# Side-chain replacements in a minibinder against a DUF2007 domain-containing protein

The target is a DUF2007 domain-containing protein from Sutterellaceae.

Target sequence: MFSKKDTTRKLGTWPDPVTADIAAGTLKASGIDCEVRNTLLWSAAGELPPDICAPEIWLTDARDMARARAILKEIAENAEAPAWVCPNCGETIEAQFGQCWKCASVKPAKP

Starting binder sequence: SRFLRLISELFRSLHEKIEKSGLSEKDKARLNFEALSKLYRFFGAKSDEQRVKIADRIAEIDPALQDPVADFKAKIAQ

Structure prediction before any mutation:
């Protein structure tokens, strides 16, 4: 009797290949090994793919599931938060950052 | 820095795929605009003003993206 071998694990599906590539690239930048399946469709489909062909992200290591979900959840939450203005250099910084990317000043504790 | 660099790297990857696609120049232009729009939405840049500022920073970071960024800005200004 064989156990199923360790394989990639499906993280989820995305509404379009562009959004899937963005999410996967973000995970890779955070050190999570993953791939997008069905992204090749958008080179052929200047048109939207059907729902049954929705692109998927697959994790190489299922142990990254919780971390991958947490990263994407934090990005979604920060997408609803307002950008902040660096008090030192005046740069507009997205809520995802706790420090100004231009001058490294720390985000103010109060909004 | 890291956030802007991430957006620039993601857009560069998408832009390269679009330019290699064999699609018409009109379809490539549309898809480049959609790719930037989706990047902005994904990362919470919702206003046209914010999107233009981020587009300018992308073009500063990666000169290879100057043309698609300029096209994006022109389309928003219409």

All structures and changes in binding described here are computed, not measured.

## The faces of binder helices 1 and 2

Step 1. The binder mutant R2N is classified as strongly affinity-reducing in the prediction. R2, at the start of helix 1, has no lasting contact with the target, yet the asparagine variant cannot be placed with confidence. The contacts do not explain this, and arginine stays.

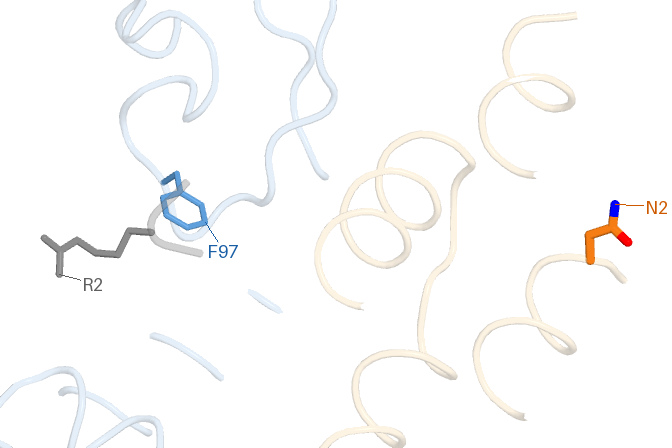
R2N laid onto the earlier pose near target F97, with the old side chain gray, the new one orange and target residues blue. The close-ups each come from a single predicted structure, whose polar contacts are dashed; only those that persist from model to model count as bonds in the text.

Step 2. Once F42I is introduced, the modelled interaction weakens. In helix 2, binder F42 lies against target I22, A23 and I75. Of these, isoleucine retains only I22, although its backbone forms a hydrogen bond to target Q96. The shorter, branched side chain probably cannot span this hydrophobic patch as the ring does, and it is not kept.

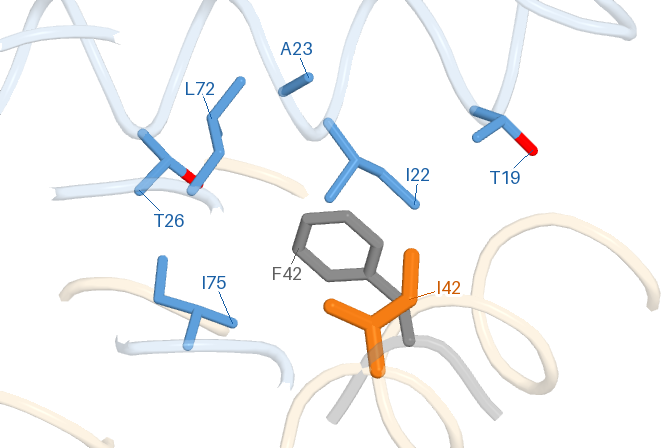
F42I with target T19, I22, A23, T26, L72 and I75.

Step 3. The binder bearing L14F is predicted to underperform the running best by a wide margin. Binder L14, in helix 1, nestles among target V18, D21, I22 and W42, whereas phenylalanine yields no reliable binding geometry. A rigid ring may be too large for this enclosed space. Leucine remains.

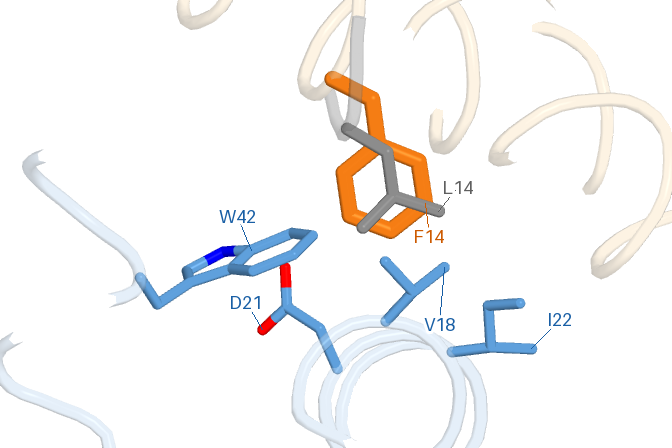
L14F with target V18, D21, I22 and W42.

Step 4. The computed annotation for A35D is strongly affinity-reducing. Binder A35, in helix 2, only grazes target V18, and with aspartate the placement of the binder becomes uncertain. Added bulk and a charge shielded from water could both be costly beside a nonpolar residue. The replacement is dropped.

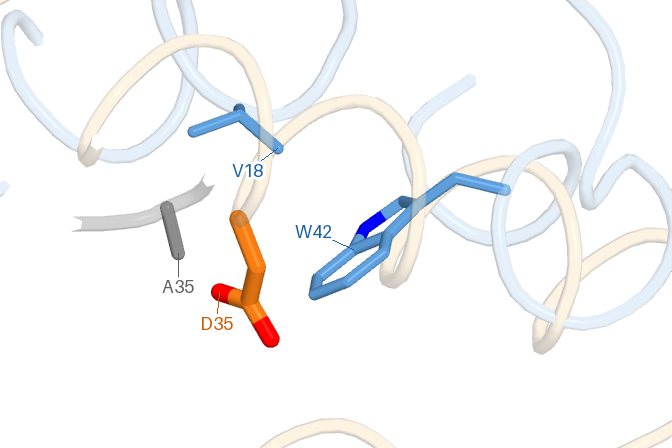
A35D laid onto the earlier pose, with target V18 and W42.

## Contacts around target W42, I22 and F97

Step 5. The double mutant L31E/Q50S is classified as strongly affinity-enhancing in the prediction. In helix 2, binder L31 hardly reaches target W42, while glutamate rests against it and forms a hydrogen bond. In helix 3, serine preserves the hydrogen bond from binder position 50 to target E94 with a shorter, less flexible side chain. Binder K17 and L23 also gain contacts with target L41 and W42, respectively. Either replacement could account for the gain, and both enter the running best.

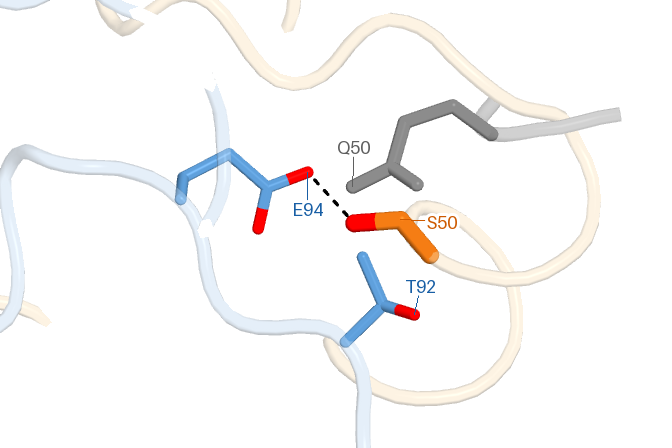
Q50S with target T92 and E94.

Step 6. Once A35Q is introduced, the predicted interaction weakens sharply. Binder A35 now brushes target V18 and I22, and glutamine leaves the complex without a dependable arrangement. Since a neutral side chain fares as poorly as aspartate, size or polarity is a likelier cause than charge alone. Alanine is retained.

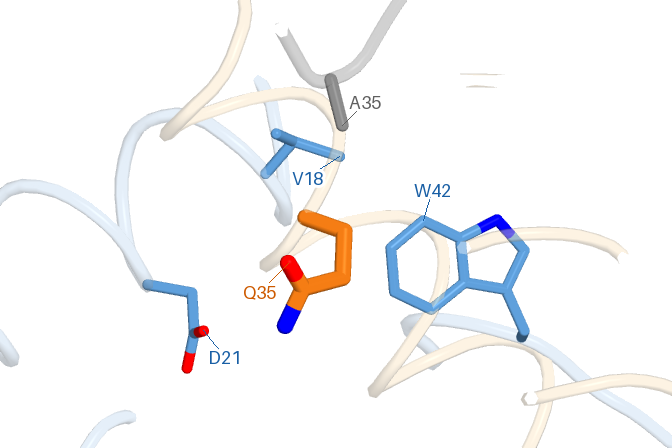
A35Q laid onto the earlier pose, with target V18, D21 and W42.

Step 7. The binder bearing S21A and K53Y is predicted to perform like the running best. Binder loop position 21 touches target W42 as either serine or alanine. In helix 3, tyrosine gives up the lysine's salt bridge to target E91, keeps contact with target W101 and adds target F97. Aromatic packing may offset the lost charge pair. Neither replacement is carried forward.

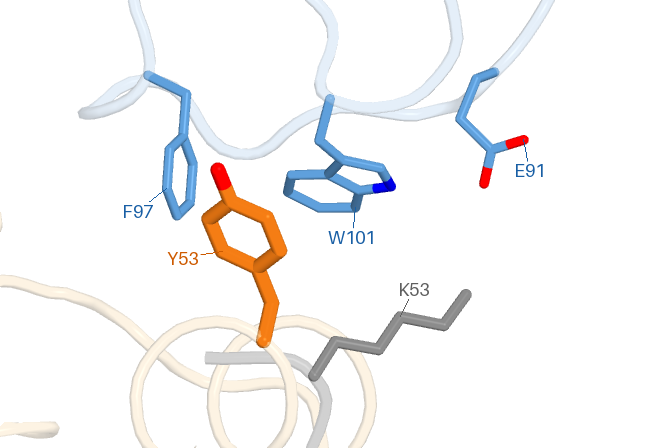
K53Y with target E91, F97 and W101.

Step 8. For L39Y, the computed annotation is strongly affinity-reducing. Binder L39, in helix 2, sits against target I22, but the tyrosine variant settles into no credible complex. There is probably too little room here for a ring and its hydroxyl, so leucine stays.

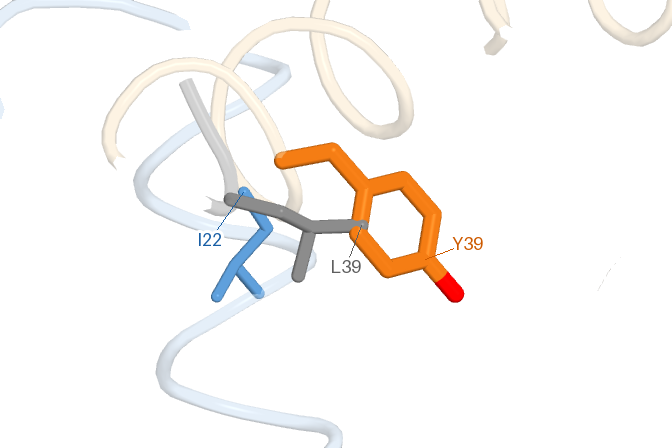
L39Y laid onto the earlier pose, with target I22.

Step 9. The double mutant F3S/L6V is classified as affinity-neutral in the prediction. Both positions lie in binder helix 1. F3 covers target Q96 and F97, whereas serine only skims F97, and valine loses the leucine's contact with target T26. New contacts may compensate: binder R2 meets target Q96, and binder K46 forms a salt bridge with target E80. The pair is not adopted.

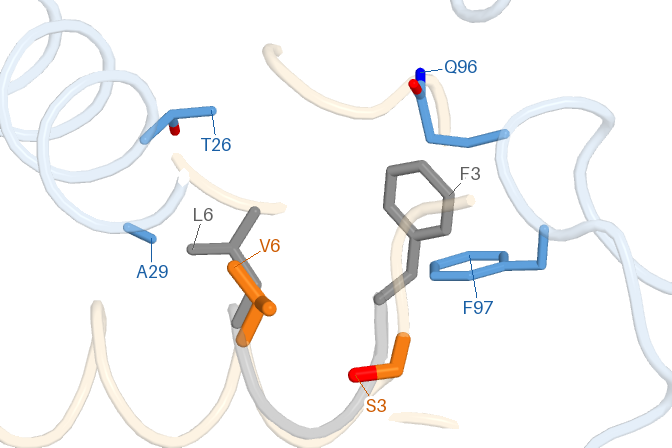
F3S and L6V with target T26, A29, Q96 and F97.

Step 10. With E31D introduced, the modelled interaction persists essentially unaltered. The shorter aspartate loses both the hydrogen bond and the packing that binder E31 makes with target W42. Binder L14 and L23 also leave W42, and binder K17 leaves target L41. These contacts therefore appear to contribute little, despite their prominence in step 5. Glutamate remains.

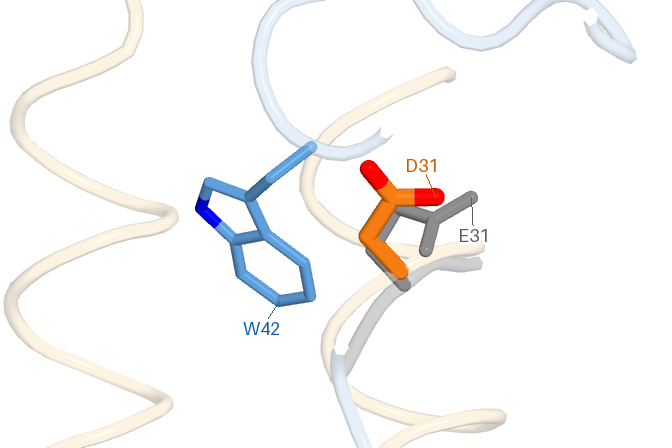
E31D with target W42.

## The binder loops and their flanking helices

Step 11. The binder bearing A45I is predicted to outperform the running best. In the loop after helix 2, binder A45 touches target E94, and isoleucine extends this contact to target F97. Binder F42 also gains target T19 and binder I54 gains target W101, while binder L14 loses target W42. The larger hydrophobic side chain plausibly fills spare room beside the F97 ring. A45I is carried forward.

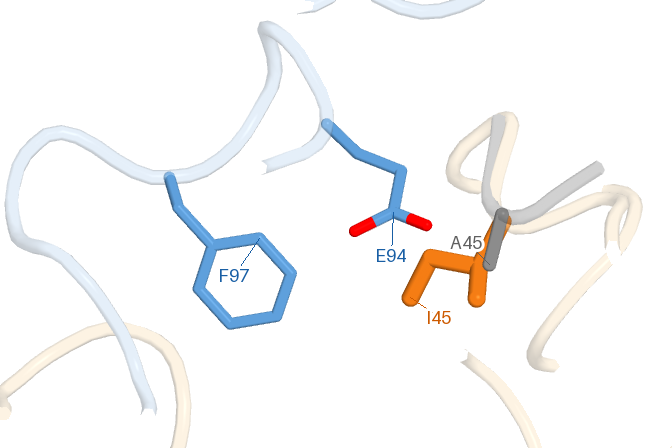
A45I with target E94 and F97.

Step 12. The computed annotation for E31M with D67K is affinity-neutral. Methionine still leans on target W42 but lacks the glutamate's hydrogen bond, again suggesting that the bond is dispensable. Binder position 67, in helix 4, makes no persistent target contact with either charge. Several helix 1 contacts lapse without evident cost, and the running best is unchanged.

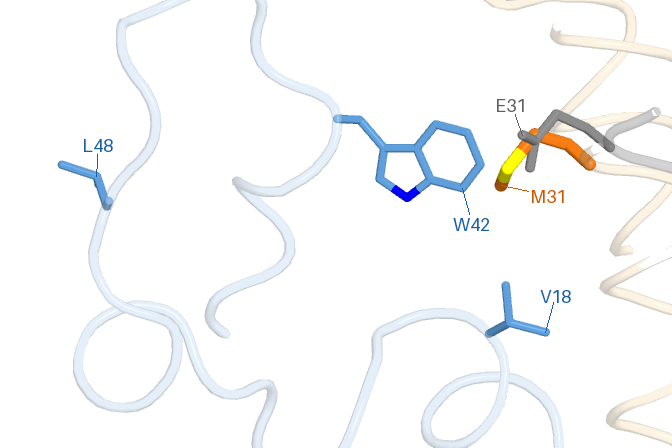
E31M with target V18, W42 and L48.

Step 13. The double mutant L14P/L23I is classified as affinity-neutral in the prediction. Proline keeps target V18 but loses target D21 and I22, while binder L10 picks up I22. In the loop, isoleucine at binder position 23 largely withdraws from target W42. The tolerance is surprising, because proline usually disrupts helices, but it suggests that position 14 accepts lost volume more readily than added bulk. Neither replacement is kept.

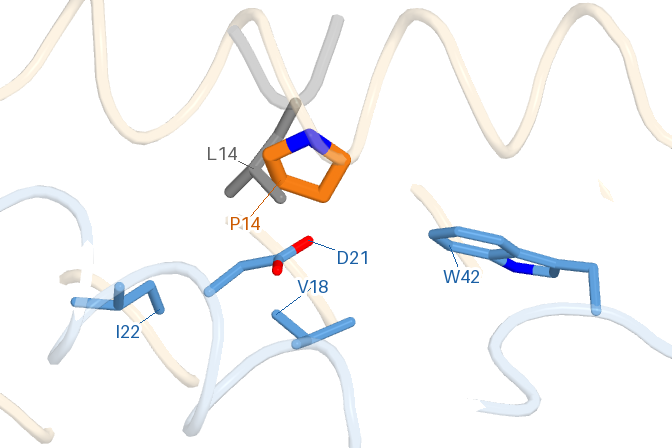
L14P with target V18, D21, I22 and W42.

Step 14. Once L10D and I54Y are introduced, the predicted interaction weakens greatly. In helix 1, aspartate stays against target G25, as leucine does, and adds hydrogen bonds to target T26, including its backbone. In helix 3, tyrosine keeps target F97 and both touches and hydrogen-bonds to target E94, but loses the isoleucine's contact with target W101. The new bonds may not repay the cost of removing water from polar groups. The effects cannot be separated, and both replacements are discarded.

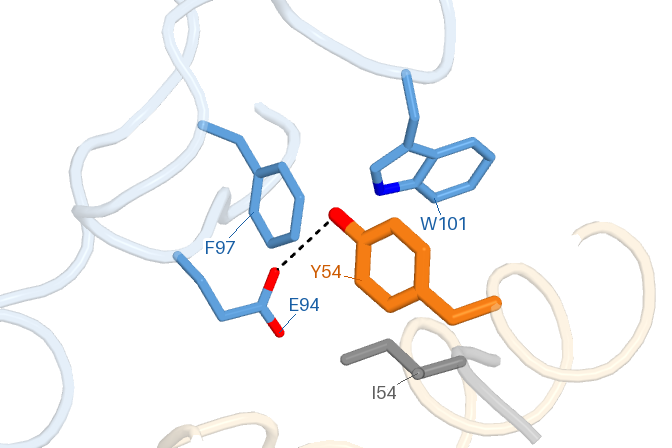
I54Y with target E94, F97 and W101.

Step 15. The binder bearing K46R is expected to perform like the running best. At this binder loop position, arginine preserves the lysine's salt bridge to target E80 and adds a hydrogen bond to the backbone of target A79. Binder L6 and F42 lose target T26 and T19, respectively. Either positive side chain seems to suit the site, and lysine stays.

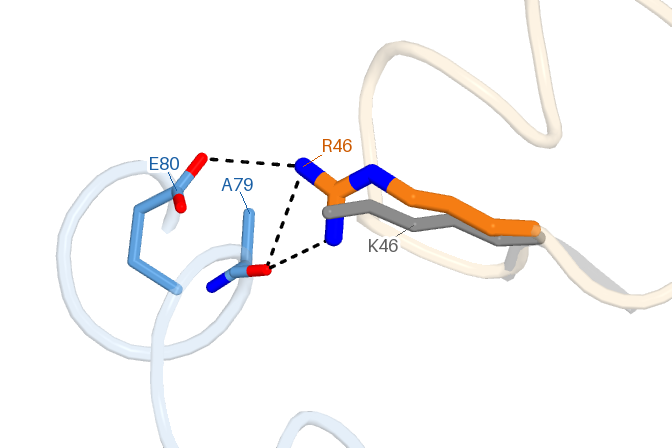
K46R with target A79 and E80.

Step 16. For E31R, the computed annotation is affinity-neutral. Arginine abandons target W42 and only glances off target A45 and G46, while binder K17 and L23 also lose W42. Tolerance of a charge reversal suggests that glutamate is not specifically needed. This points toward Q50S, or the removal of leucine, as the source of the gain in step 5, though neither is tested alone. The replacement is not retained.

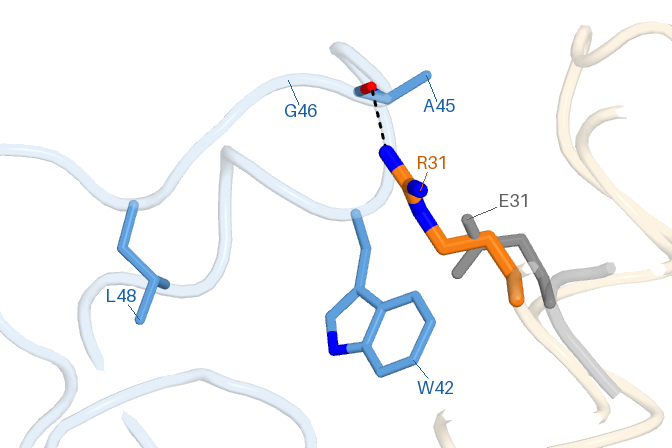
E31R with target W42, A45, G46 and L48.

## Contacts near target Q96 and I22

Step 17. The mutant F3M is classified as affinity-enhancing in the prediction. Methionine contacts target Q96 and F97, just as phenylalanine does. Binder K46 gains a hydrogen bond to the backbone of target A79, while binder L4 and F42 lose target F97 and T19, respectively. A flexible side chain may fit the surface better while covering more of it than serine, but the contacts offer no clear explanation. F3M joins the running best.

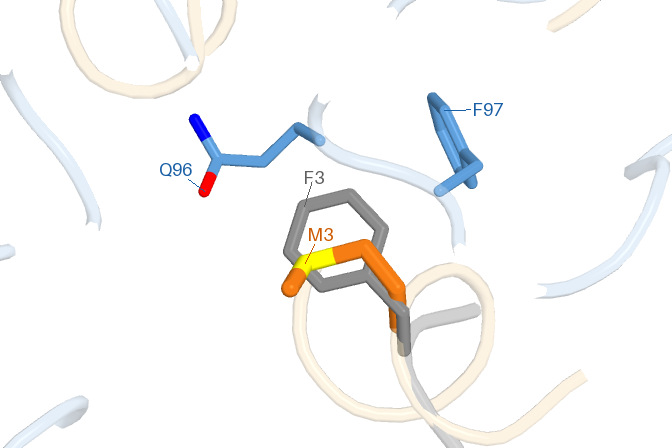
F3M with target Q96 and F97.

Step 18. With F43W introduced, the modelled interaction weakens. Binder F43, in helix 2, lies against target I75 and Q96, and its backbone hydrogen-bonds to Q96. Tryptophan keeps all of this and also reaches target T26, as does binder F42. The added contacts do not explain the decline, although the larger ring may crowd the site. Phenylalanine remains.

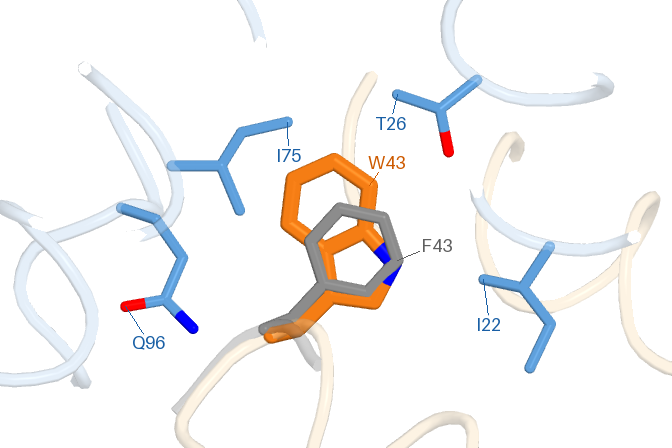
F43W with target I22, T26, I75 and Q96.

Step 19. The binder bearing L14I is predicted to perform like the running best. Isoleucine meets the same target residues as leucine, V18 and I22, while binder S21 and L23 gain target W42 and G46, respectively. This fits a site that accepts compact nonpolar side chains. The replacement is not carried forward.

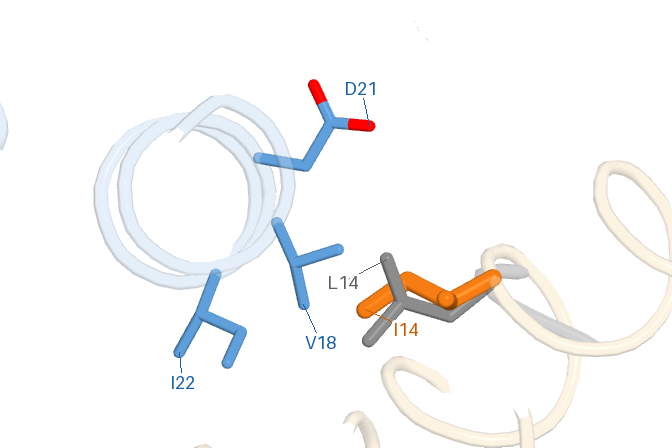
L14I with target V18, D21 and I22.

## The whole interface

The best design carries F3M, L31E, A45I and Q50S. It is predicted to bind much better than the starting binder, and its interface is modelled with confidence.

Final binder sequence: SRMLRLISELFRSLHEKIEKSGLSEKDKARENFEALSKLYRFFGIKSDESRVKIADRIAEIDPALQDPVADFKAKIAQ

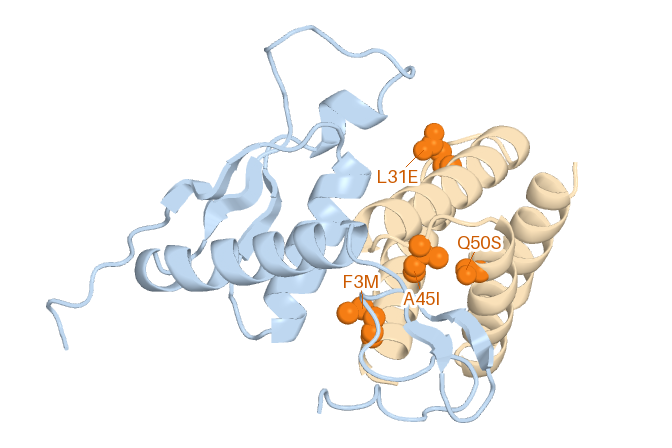
The final complex, with the target pale blue, the binder pale orange and the side chains that differ from the start as orange spheres.

The predictions favor closely fitted nonpolar side chains against the target helices that carry V18, I22, A23 and I75. Phenylalanine is preferred at binder positions 42 and 43, leucine at 39, alanine at 35 and a compact aliphatic residue at 14. Around target Q96, F97 and W101, they favor methionine at binder position 3 and isoleucine at 45. Binder L10 and I54 are best left hydrophobic, although they are tested only together.

Polar contacts border these patches. Serine at binder position 50 hydrogen-bonds to target E94, and lysine or arginine at 46 pairs with target E80. Binder K17, K38 and K53 form salt bridges with target D21, D16 and E91, respectively, although the first two are untested and the last appears replaceable. Binder position 31, near target W42, accepts varied chemistry.

The predictions disfavor larger aromatic side chains at binder positions 14, 39 and 43, isoleucine at 42, larger polar residues at 35 and, for no evident reason, asparagine at 2. Overall, they reward side chains that fit the available space, and additional contacts or hydrogen bonds alone do not ensure stronger predicted binding.